Student: What is the starting design, and how does it sit on its target?

Tutor: It is a nanobody against an NTP pyrophosphohydrolase MazG-like domain-containing protein from Archaeoglobi. Every structure and outcome here is computed, not measured.

Student: Here is the target: MELKDFQKIFREKYYETDSRSGPLFLLAVLFEEVGELAEAVRKNQNVEEELADVLFMVISIANLYDVDLERKLIEKYVRGDPSPRWDLPDL

And here is the starting binder: DVQLQESGGGLVQAGGSLRLSCAASGSLSDFVQVGWWRQAPGKEREFVARISNNGNILLADSVKGRFTISIDSAENTLALQMNRLKPEDTAVYYCFAMGAINYWGQGTQVTVSS

Backbone model:
Amino acid sequence: MELKDFQKIFREKYYETDSRSGPLFLLAVLFEEVGELAEAVRKNQNVEEELADVLFMVISIANLYDVDLERKLIEKYVRGDPSPRWDLPDL
Amino acid sequence: DVQLQESGGGLVQAGGSLRLSCAASGSLSDFVQVGWWRQAPGKEREFVARISNNGNILLADSVKGRFTISIDSAENTLALQMNRLKPEDTAVYYCFAMGAINYWGQGTQVTVSS
Repeated sequence: MELKDFQKIFREKYYETDSRSGPLFLLAVLFEEVGELAEAVRKNQNVEEELADVLFMVISIANLYDVDLERKLIEKYVRGDPSPRWDLPDL
Repeated sequence: DVQLQESGGGLVQAGGSLRLSCAASGSLSDFVQVGWWRQAPGKEREFVARISNNGNILLADSVKGRFTISIDSAENTLALQMNRLKPEDTAVYYCFAMGAINYWGQGTQVTVSS
């Protein structure tokens, strides 16, 4: 099952509800899931569950914006390399 | 502030056609998506169709093959062509625009008599 297939399935199941809620609401839910992931990492518990929830929210937001995530990832990180442009903190 | 105004609703016999139009106070191309939702009496508002700013169209299963959504860029209007109308299509139809927040029109009544 490819990333495109997950986008299609989640669009079929959730697009109407997510559209009604809107992008700012979904972004707030994503922030909550990232917080739960941070707790999961700290406790070394439930990391699989929280990673899946974070990815699910990213995919849901991508569906509202009609973004082809797989194509964008290929363009940016497979065919391109943004790491020389990252502003990394000094240690 | 974005204002959306629907027109084209009315009474039509089953099997007939109607064309809804929505005029926007801002450019329709500035939105993430523009589309149509509907609300039948006693029901929640439900998705009908949308066009993303990429030009991709999504239709609800219940209207596929019968409804066509389009944008007239010159007139800055969103249209919904509704063919082979059924009594189940009776609802208030709302123009919808998604930006960071959602915008709704006031709605136009469509009534399909059997």

Tutor: Numbering runs sequentially along each chain, with no antibody scheme. The binder's framework lies against the target's helical Tyr15, Glu16, Ser19 and Arg20. CDR1 meets target Tyr15, Leu64 and Tyr65, CDR2 gathers around Asp66 in a target loop, and CDR3 reaches across to target Pro23 and Leu24.

Student: The first round swaps binder Leu58, which rests against target Arg11 and Tyr15, to His. How does it rank?

Tutor: The starting design is predicted to bind more strongly. His58 only grazes target Asp66, and binder Arg50 loses its salt bridge there. Leucine's nonpolar surface probably suits this spot better.

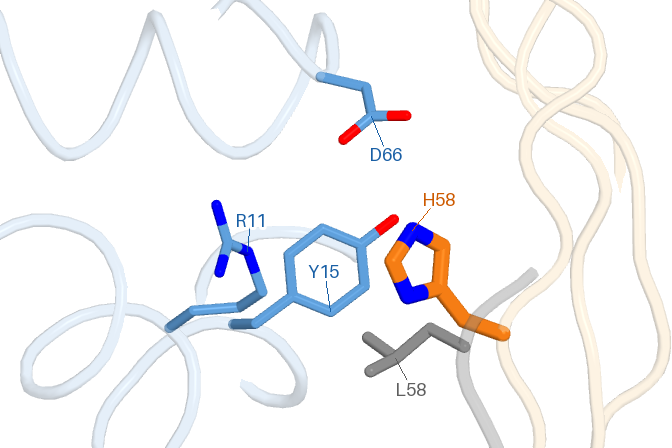
Leu58 to His near target Arg11, Tyr15 and Asp66, with the old side chain gray, the new one orange and target residues blue. The close-ups each come from a single predicted structure, whose polar contacts are dashed; the text counts only contacts that most of the models share.

Student: Take Gln33 to Val with Arg50 to Tyr. Both originals hydrogen-bond to target Tyr15; Gln33 also bonds to Leu64's backbone, and Arg50 pairs with Asp66. Which design binds more tightly?

Tutor: The starting design, by a wide predicted margin. The variant has no reliable modelled placement, so the swaps cannot be judged separately.

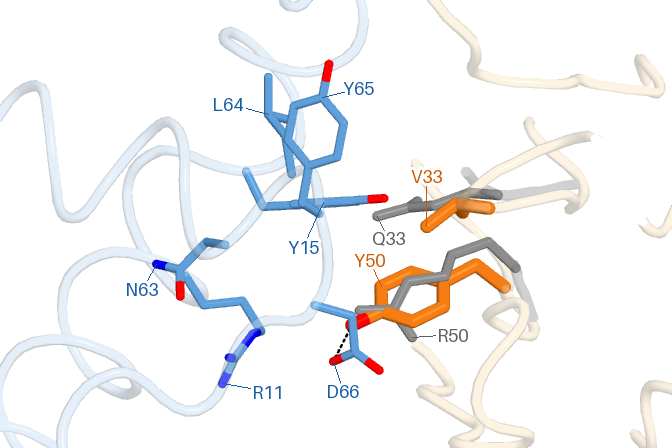
Gln33 to Val and Arg50 to Tyr near target Tyr15, Leu64 and Asp66.

Student: Is Gly99 to Asp stronger or weaker? This CDR3 glycine only brushes target Pro23.

Tutor: Stronger in the prediction, so it becomes the running best. Asp99 just skims target Pro23 and Tyr65, which hardly explains the gain. Replacing flexible glycine might steady the loop.

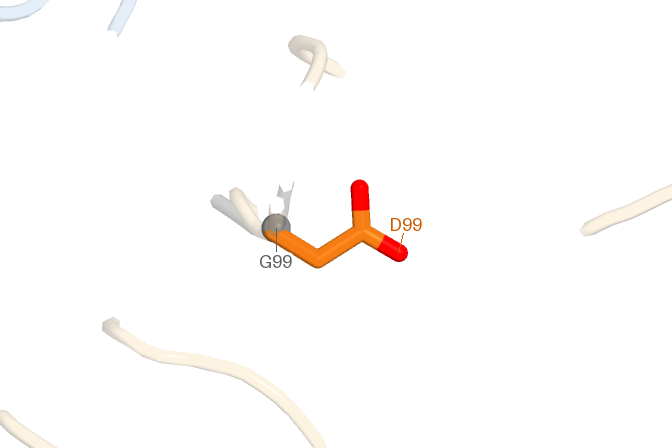
Gly99 to Asp, with no target residue close enough to draw.

Student: Rank Ser29 to Asp, at a CDR1 position without steady target contact.

Tutor: They look equivalent in the model, and Ser29 stays. Asp29 finds no lasting partner either, so its charge probably matters little.

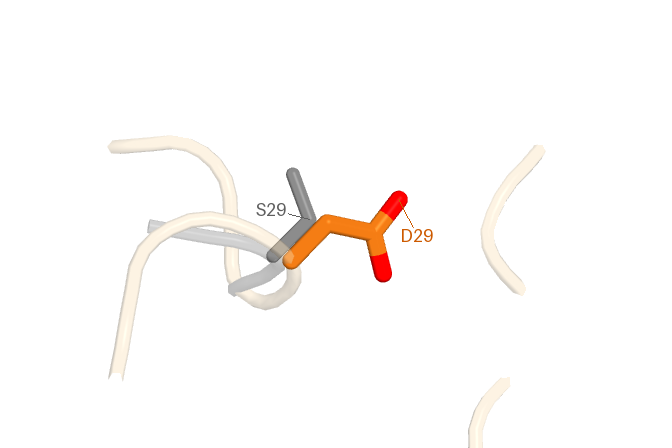
Ser29 to Asp, with no target residue within drawing range.

Student: Compare Asn56 to Gly with the running best. This CDR2 asparagine touches target Asp66 and hydrogen-bonds to it.

Tutor: Neither is predicted to bind more tightly, so Asn56 stays. Gly56 bonds to Asp66 through its own backbone, perhaps making up for the missing side chain.

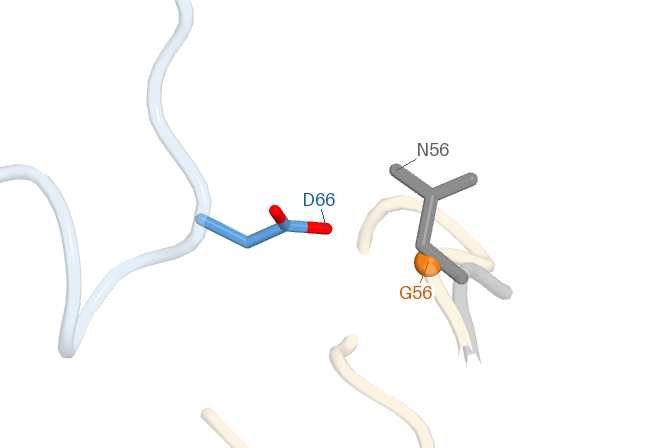
Asn56 to Gly beside target Asp66.

Student: What about Arg50 to Tyr alone? Besides its salt bridge to target Asp66, the arginine lies against Tyr15 and bonds to it, close to the like-charged Arg11.

Tutor: A much weaker predicted binder. Tyr50 still touches Tyr15 but makes neither polar link, and binder Leu58 loses contact with Tyr15. Those links apparently outweigh any repulsion from Arg11.

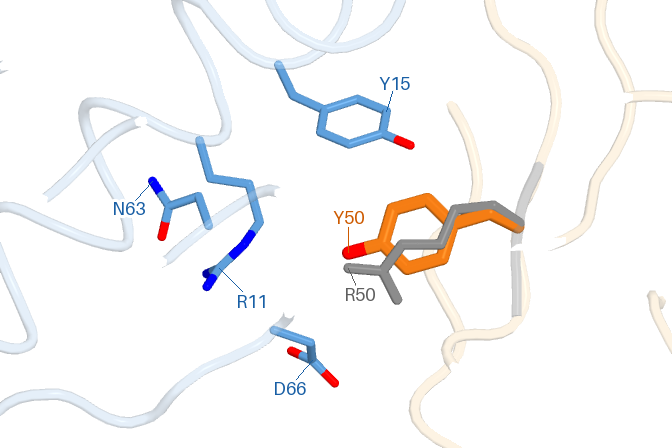
Arg50 to Tyr among target Arg11, Tyr15 and Asp66.

Student: How does Asn56 to Asp rank, replacing that hydrogen-bonding partner of target Asp66?

Tutor: The running best is expected to bind more strongly. Asp56 keeps the contact but not the bond, and the neighboring negative charges probably repel.

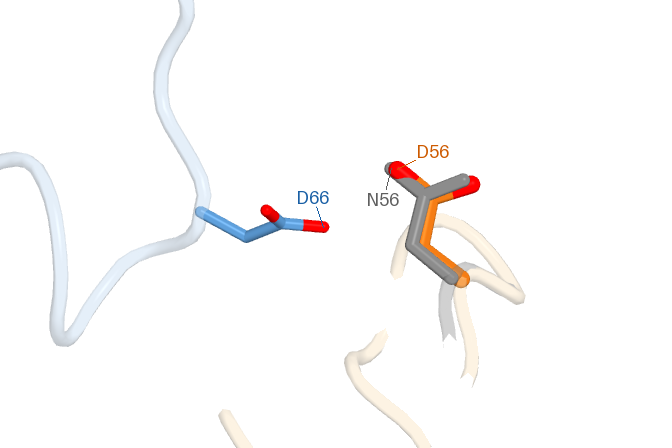
Asn56 to Asp beside target Asp66.

Student: Now compare Ser52 to Gly with Leu58 to Phe. Ser52 hydrogen-bonds to target Asp66, while Leu58 meets Arg11 and Tyr15.

Tutor: The running best is predicted to be far tighter. The variant finds no dependable pose. A lost bond or a bulky ring could be responsible, but neither is isolated.

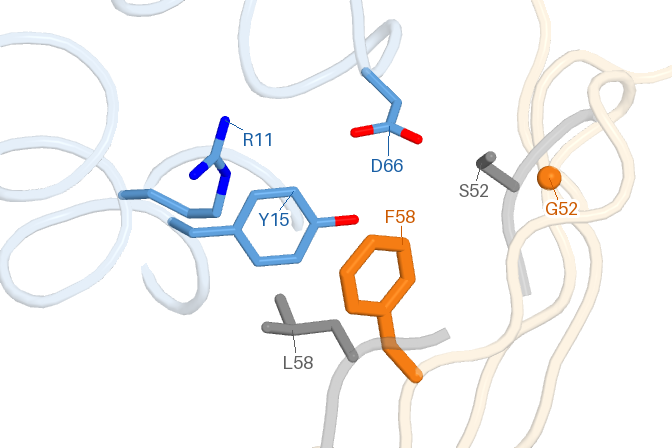
Ser52 to Gly and Leu58 to Phe near target Arg11, Tyr15 and Asp66.

Student: Val32 to Ala comes with Ile101 to Phe. Val32 leans on target Tyr65, and Ile101 scarcely reaches Leu24. Stronger or weaker?

Tutor: Stronger, by prediction, and both carry forward. Ala32 keeps the Tyr65 contact, Phe101 settles against Leu24, and binder Met98 now meets Tyr65 too. Closer hydrophobic packing may explain it, though neither swap can take the credit alone.

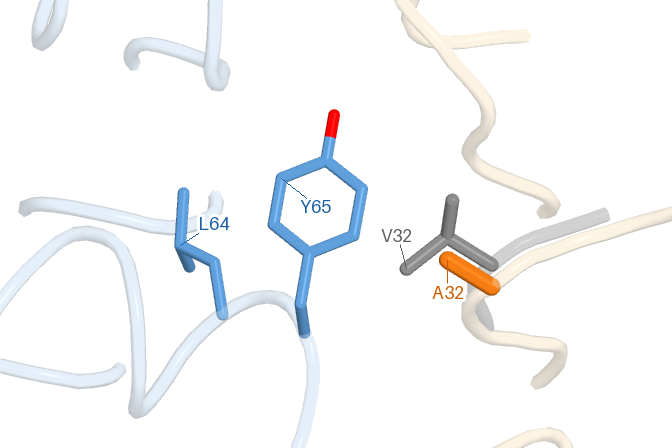
Val32 to Ala near target Leu64 and Tyr65.

Student: Rank Asn54 to Arg. This CDR2 asparagine bonds to the backbone of target Asp66.

Tutor: The predictions are about level, so Asn54 remains. Arg54 keeps that bond and touches Asp66 but forms no salt bridge, which may be why its charge adds nothing evident.

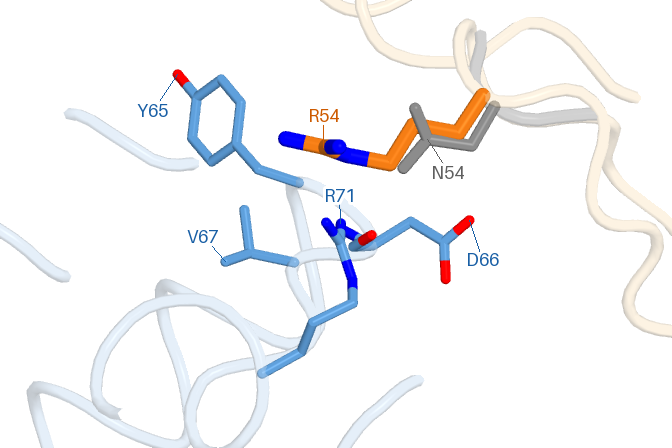
Asn54 to Arg near target Tyr65, Asp66, Val67 and Arg71.

Student: With Asn56 to Ser, again changing a residue that touches and bonds to target Asp66, which design is tighter?

Tutor: The running best, in the model. Ser56 still bonds to Asp66 but is less snug, and binder Arg50 no longer nestles against target Tyr15. Since glycine is tolerated, side-chain size alone cannot explain this.

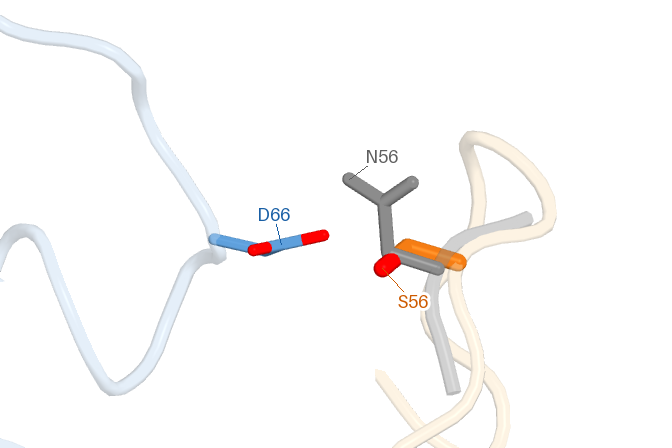
Asn56 to Ser beside target Asp66.

Student: Does Gln33 to Asn strengthen or weaken it? The glutamine touches target Tyr15 and bonds to both that residue and Leu64's backbone.

Tutor: It is predicted to strengthen binding, giving a new running best. Asn33 keeps only the Leu64 bond. The shorter amide may fit more easily, but the contacts do not account for the improvement.

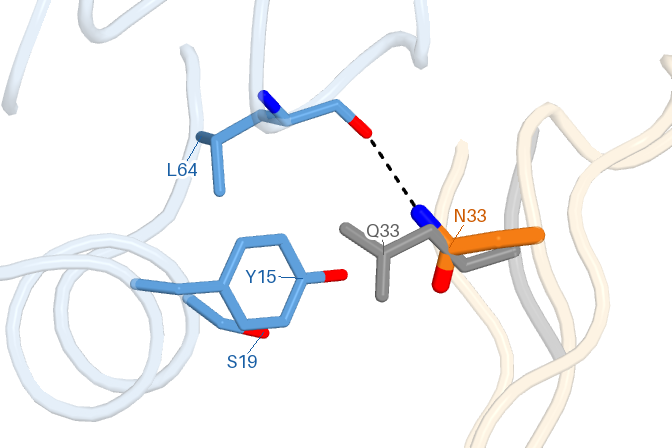
Gln33 to Asn near target Tyr15, Ser19 and Leu64.

Student: Where does Arg50 to Lys rank, given the arginine's links to target Tyr15 and Asp66?

Tutor: Below the running best in predicted strength. Lys50 lies against Tyr15 without the hydrogen bond or salt bridge. Charge alone seems insufficient; arginine's broad guanidinium group can probably span partners that lysine's amine cannot.

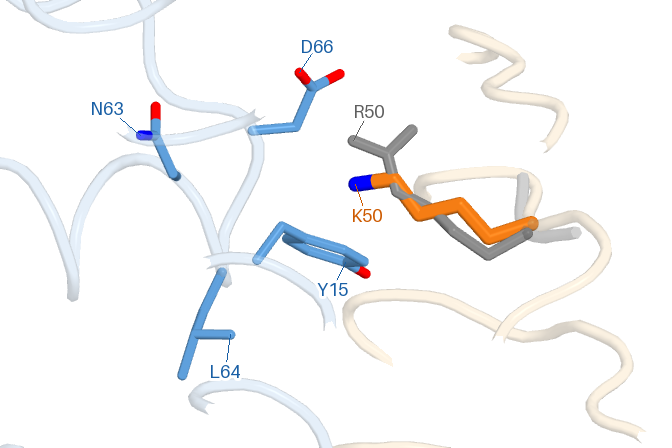
Arg50 to Lys near target Tyr15, Leu64 and Asp66.

Student: And Arg50 to Met, at that same junction of target Tyr15 and Asp66?

Tutor: The running best is expected to hold more tightly. Met50 preserves contact with Tyr15 but lacks both polar links, suggesting that nonpolar contact cannot replace them.

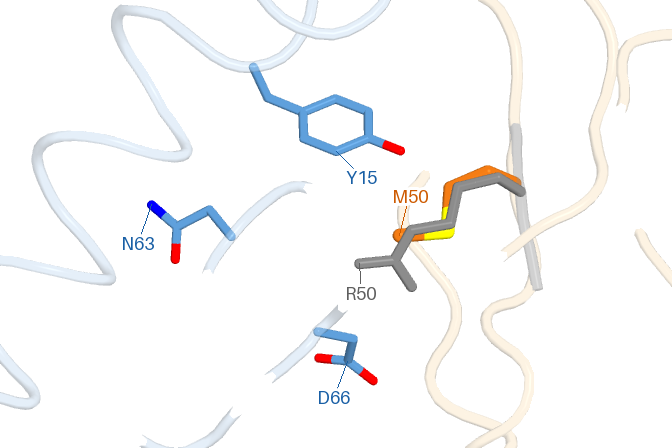
Arg50 to Met near target Tyr15, Asn63 and Asp66.

Student: Is Asn54 to Gln, changing the partner of target Asp66's backbone, stronger or weaker?

Tutor: Neither; its predicted binding is equivalent, and Asn54 is kept. Gln54 touches Asp66 without the bond, and binder Arg50 gains contact there, so that bond seems dispensable.

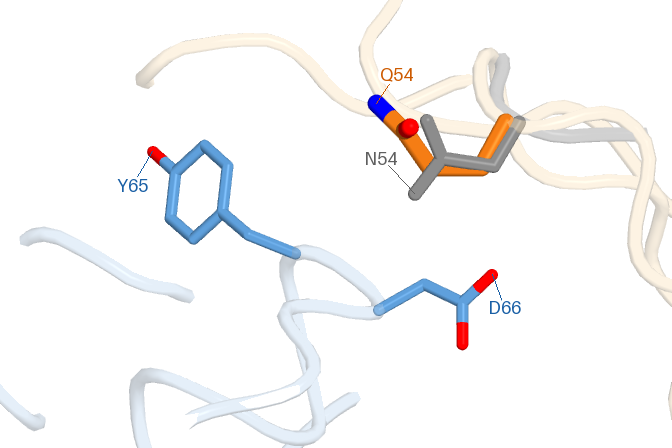
Asn54 to Gln near target Tyr65 and Asp66.

Student: Rank Ser52 to Asp with Leu58 to Tyr. The serine bonds to target Asp66, and the leucine covers Arg11 and Tyr15.

Tutor: The running best is far ahead in the prediction. Asp52 sets a like charge beside Asp66, Tyr58 trades leucine's partners for Asp66, and binder Asn54 and Asn56 lose their bonds. Repulsion and the displaced packing could both contribute.

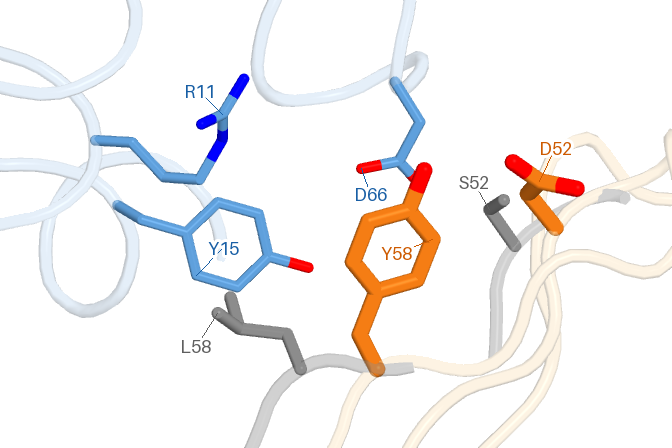
Ser52 to Asp and Leu58 to Tyr near target Arg11, Tyr15 and Asp66.

Student: Compare Asp99 to Arg plus Asn102 to Ser. Asp99 skims target Pro23 and Tyr65; Asn102 bonds to the backbone of Ser19 and Arg20.

Tutor: The running best has much tighter modelled binding. Arg99 gains a backbone-mediated bond to Tyr65, but Ser102 merely brushes Ser19, and binder Glu44 loses packing against target Arg20. Serine may be too short, though the arginine could also be responsible.

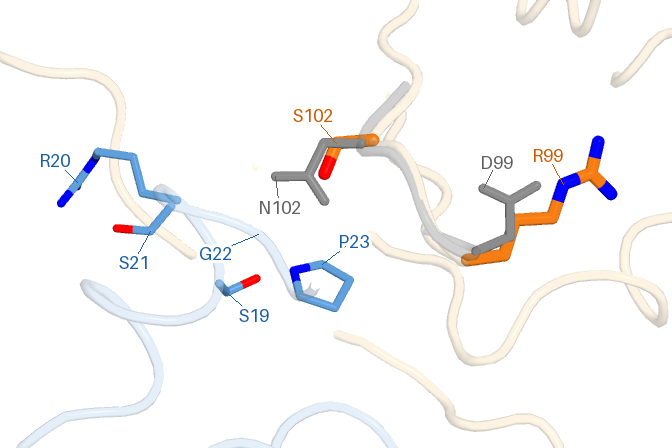
Asp99 to Arg and Asn102 to Ser near target Ser19, Arg20 and Pro23.

Student: Which way does Asn56 to Tyr with Phe101 to Trp go? The originals bond to target Asp66 and rest against Leu24, respectively.

Tutor: Toward weaker predicted binding. Both rings touch the same partners, but binder positions 54 and 56 lose their bonds to Asp66, and Glu44 loses a salt bridge to target Arg20. Either larger ring might shift the fit.

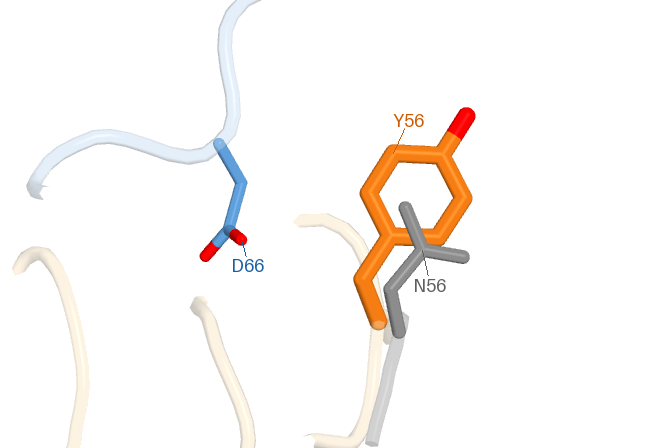
Asn56 to Tyr beside target Asp66.

Student: Rank Arg50 to Tyr with Ala100 to Asn. Arg50 links target Tyr15 and Asp66, and Ala100 sits against Leu24.

Tutor: The running best is predicted to be far stronger. Tyr50 again lacks the polar links, while Asn100 only grazes target Pro23, Leu24 and Tyr65. The tyrosine alone brings a large drop earlier, so the asparagine's effect is unclear.

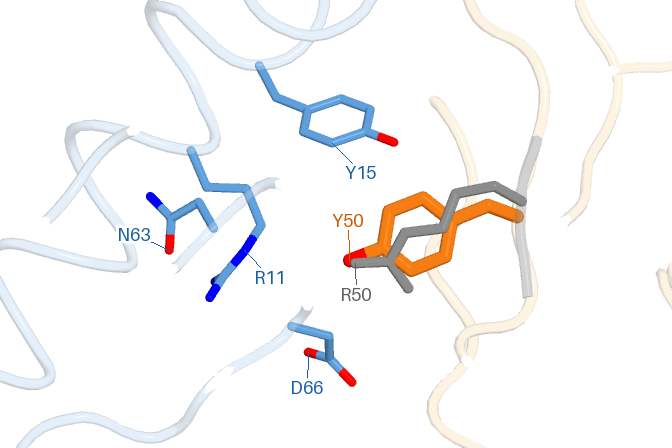
Arg50 to Tyr near target Arg11, Tyr15 and Asp66.

Student: Which design is best overall?

Tutor: The one carrying Val32 to Ala, Gln33 to Asn, Gly99 to Asp and Ile101 to Phe. Its predicted binding is far stronger than the start's, with a confidently modelled interface.

Its sequence is: DVQLQESGGGLVQAGGSLRLSCAASGSLSDFANVGWWRQAPGKEREFVARISNNGNILLADSVKGRFTISIDSAENTLALQMNRLKPEDTAVYYCFAMDAFNYWGQGTQVTVSS

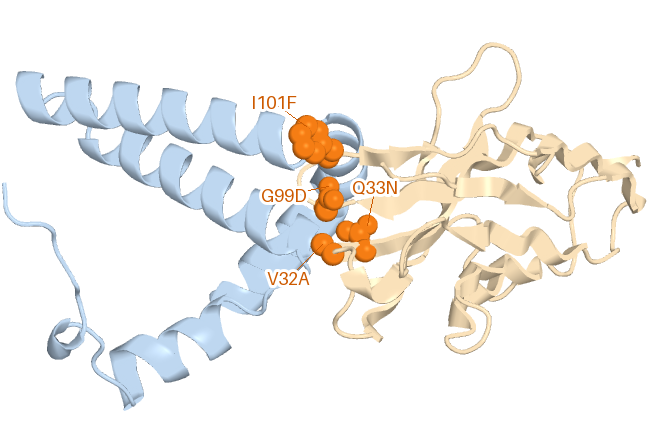
The final complex, with the target pale blue, the binder pale orange and side chains that differ from the start as orange spheres.

Student: So what does this target want from a binder?

Tutor: The predictions favor arginine at binder position 50, linking target Tyr15 and Asp66, with leucine at 58 against Arg11 and Tyr15. Around Asp66 they favor neutral hydrogen-bond donors: Ser52, although it is never varied alone, and Asn56, where glycine also serves but serine does not. Position 54 is more forgiving.

They also favor Asn33 at target Leu64's backbone, Asp99 over glycine, and the pairing of Ala32 and Phe101, which joins Met98 and Ala100 in covering target Pro23, Leu24, Leu64 and Tyr65. Binder Asn102 and the framework's Trp37, Glu44, Arg45 and Phe47 hold the target stretch from Tyr15 to Arg20, though their individual worth is untested.

The predictions argue against replacing Arg50, even with lysine, and against acidic side chains next to target Asp66. Rings at binder positions 56 and 58 also look unpromising, although only His58 is tried alone.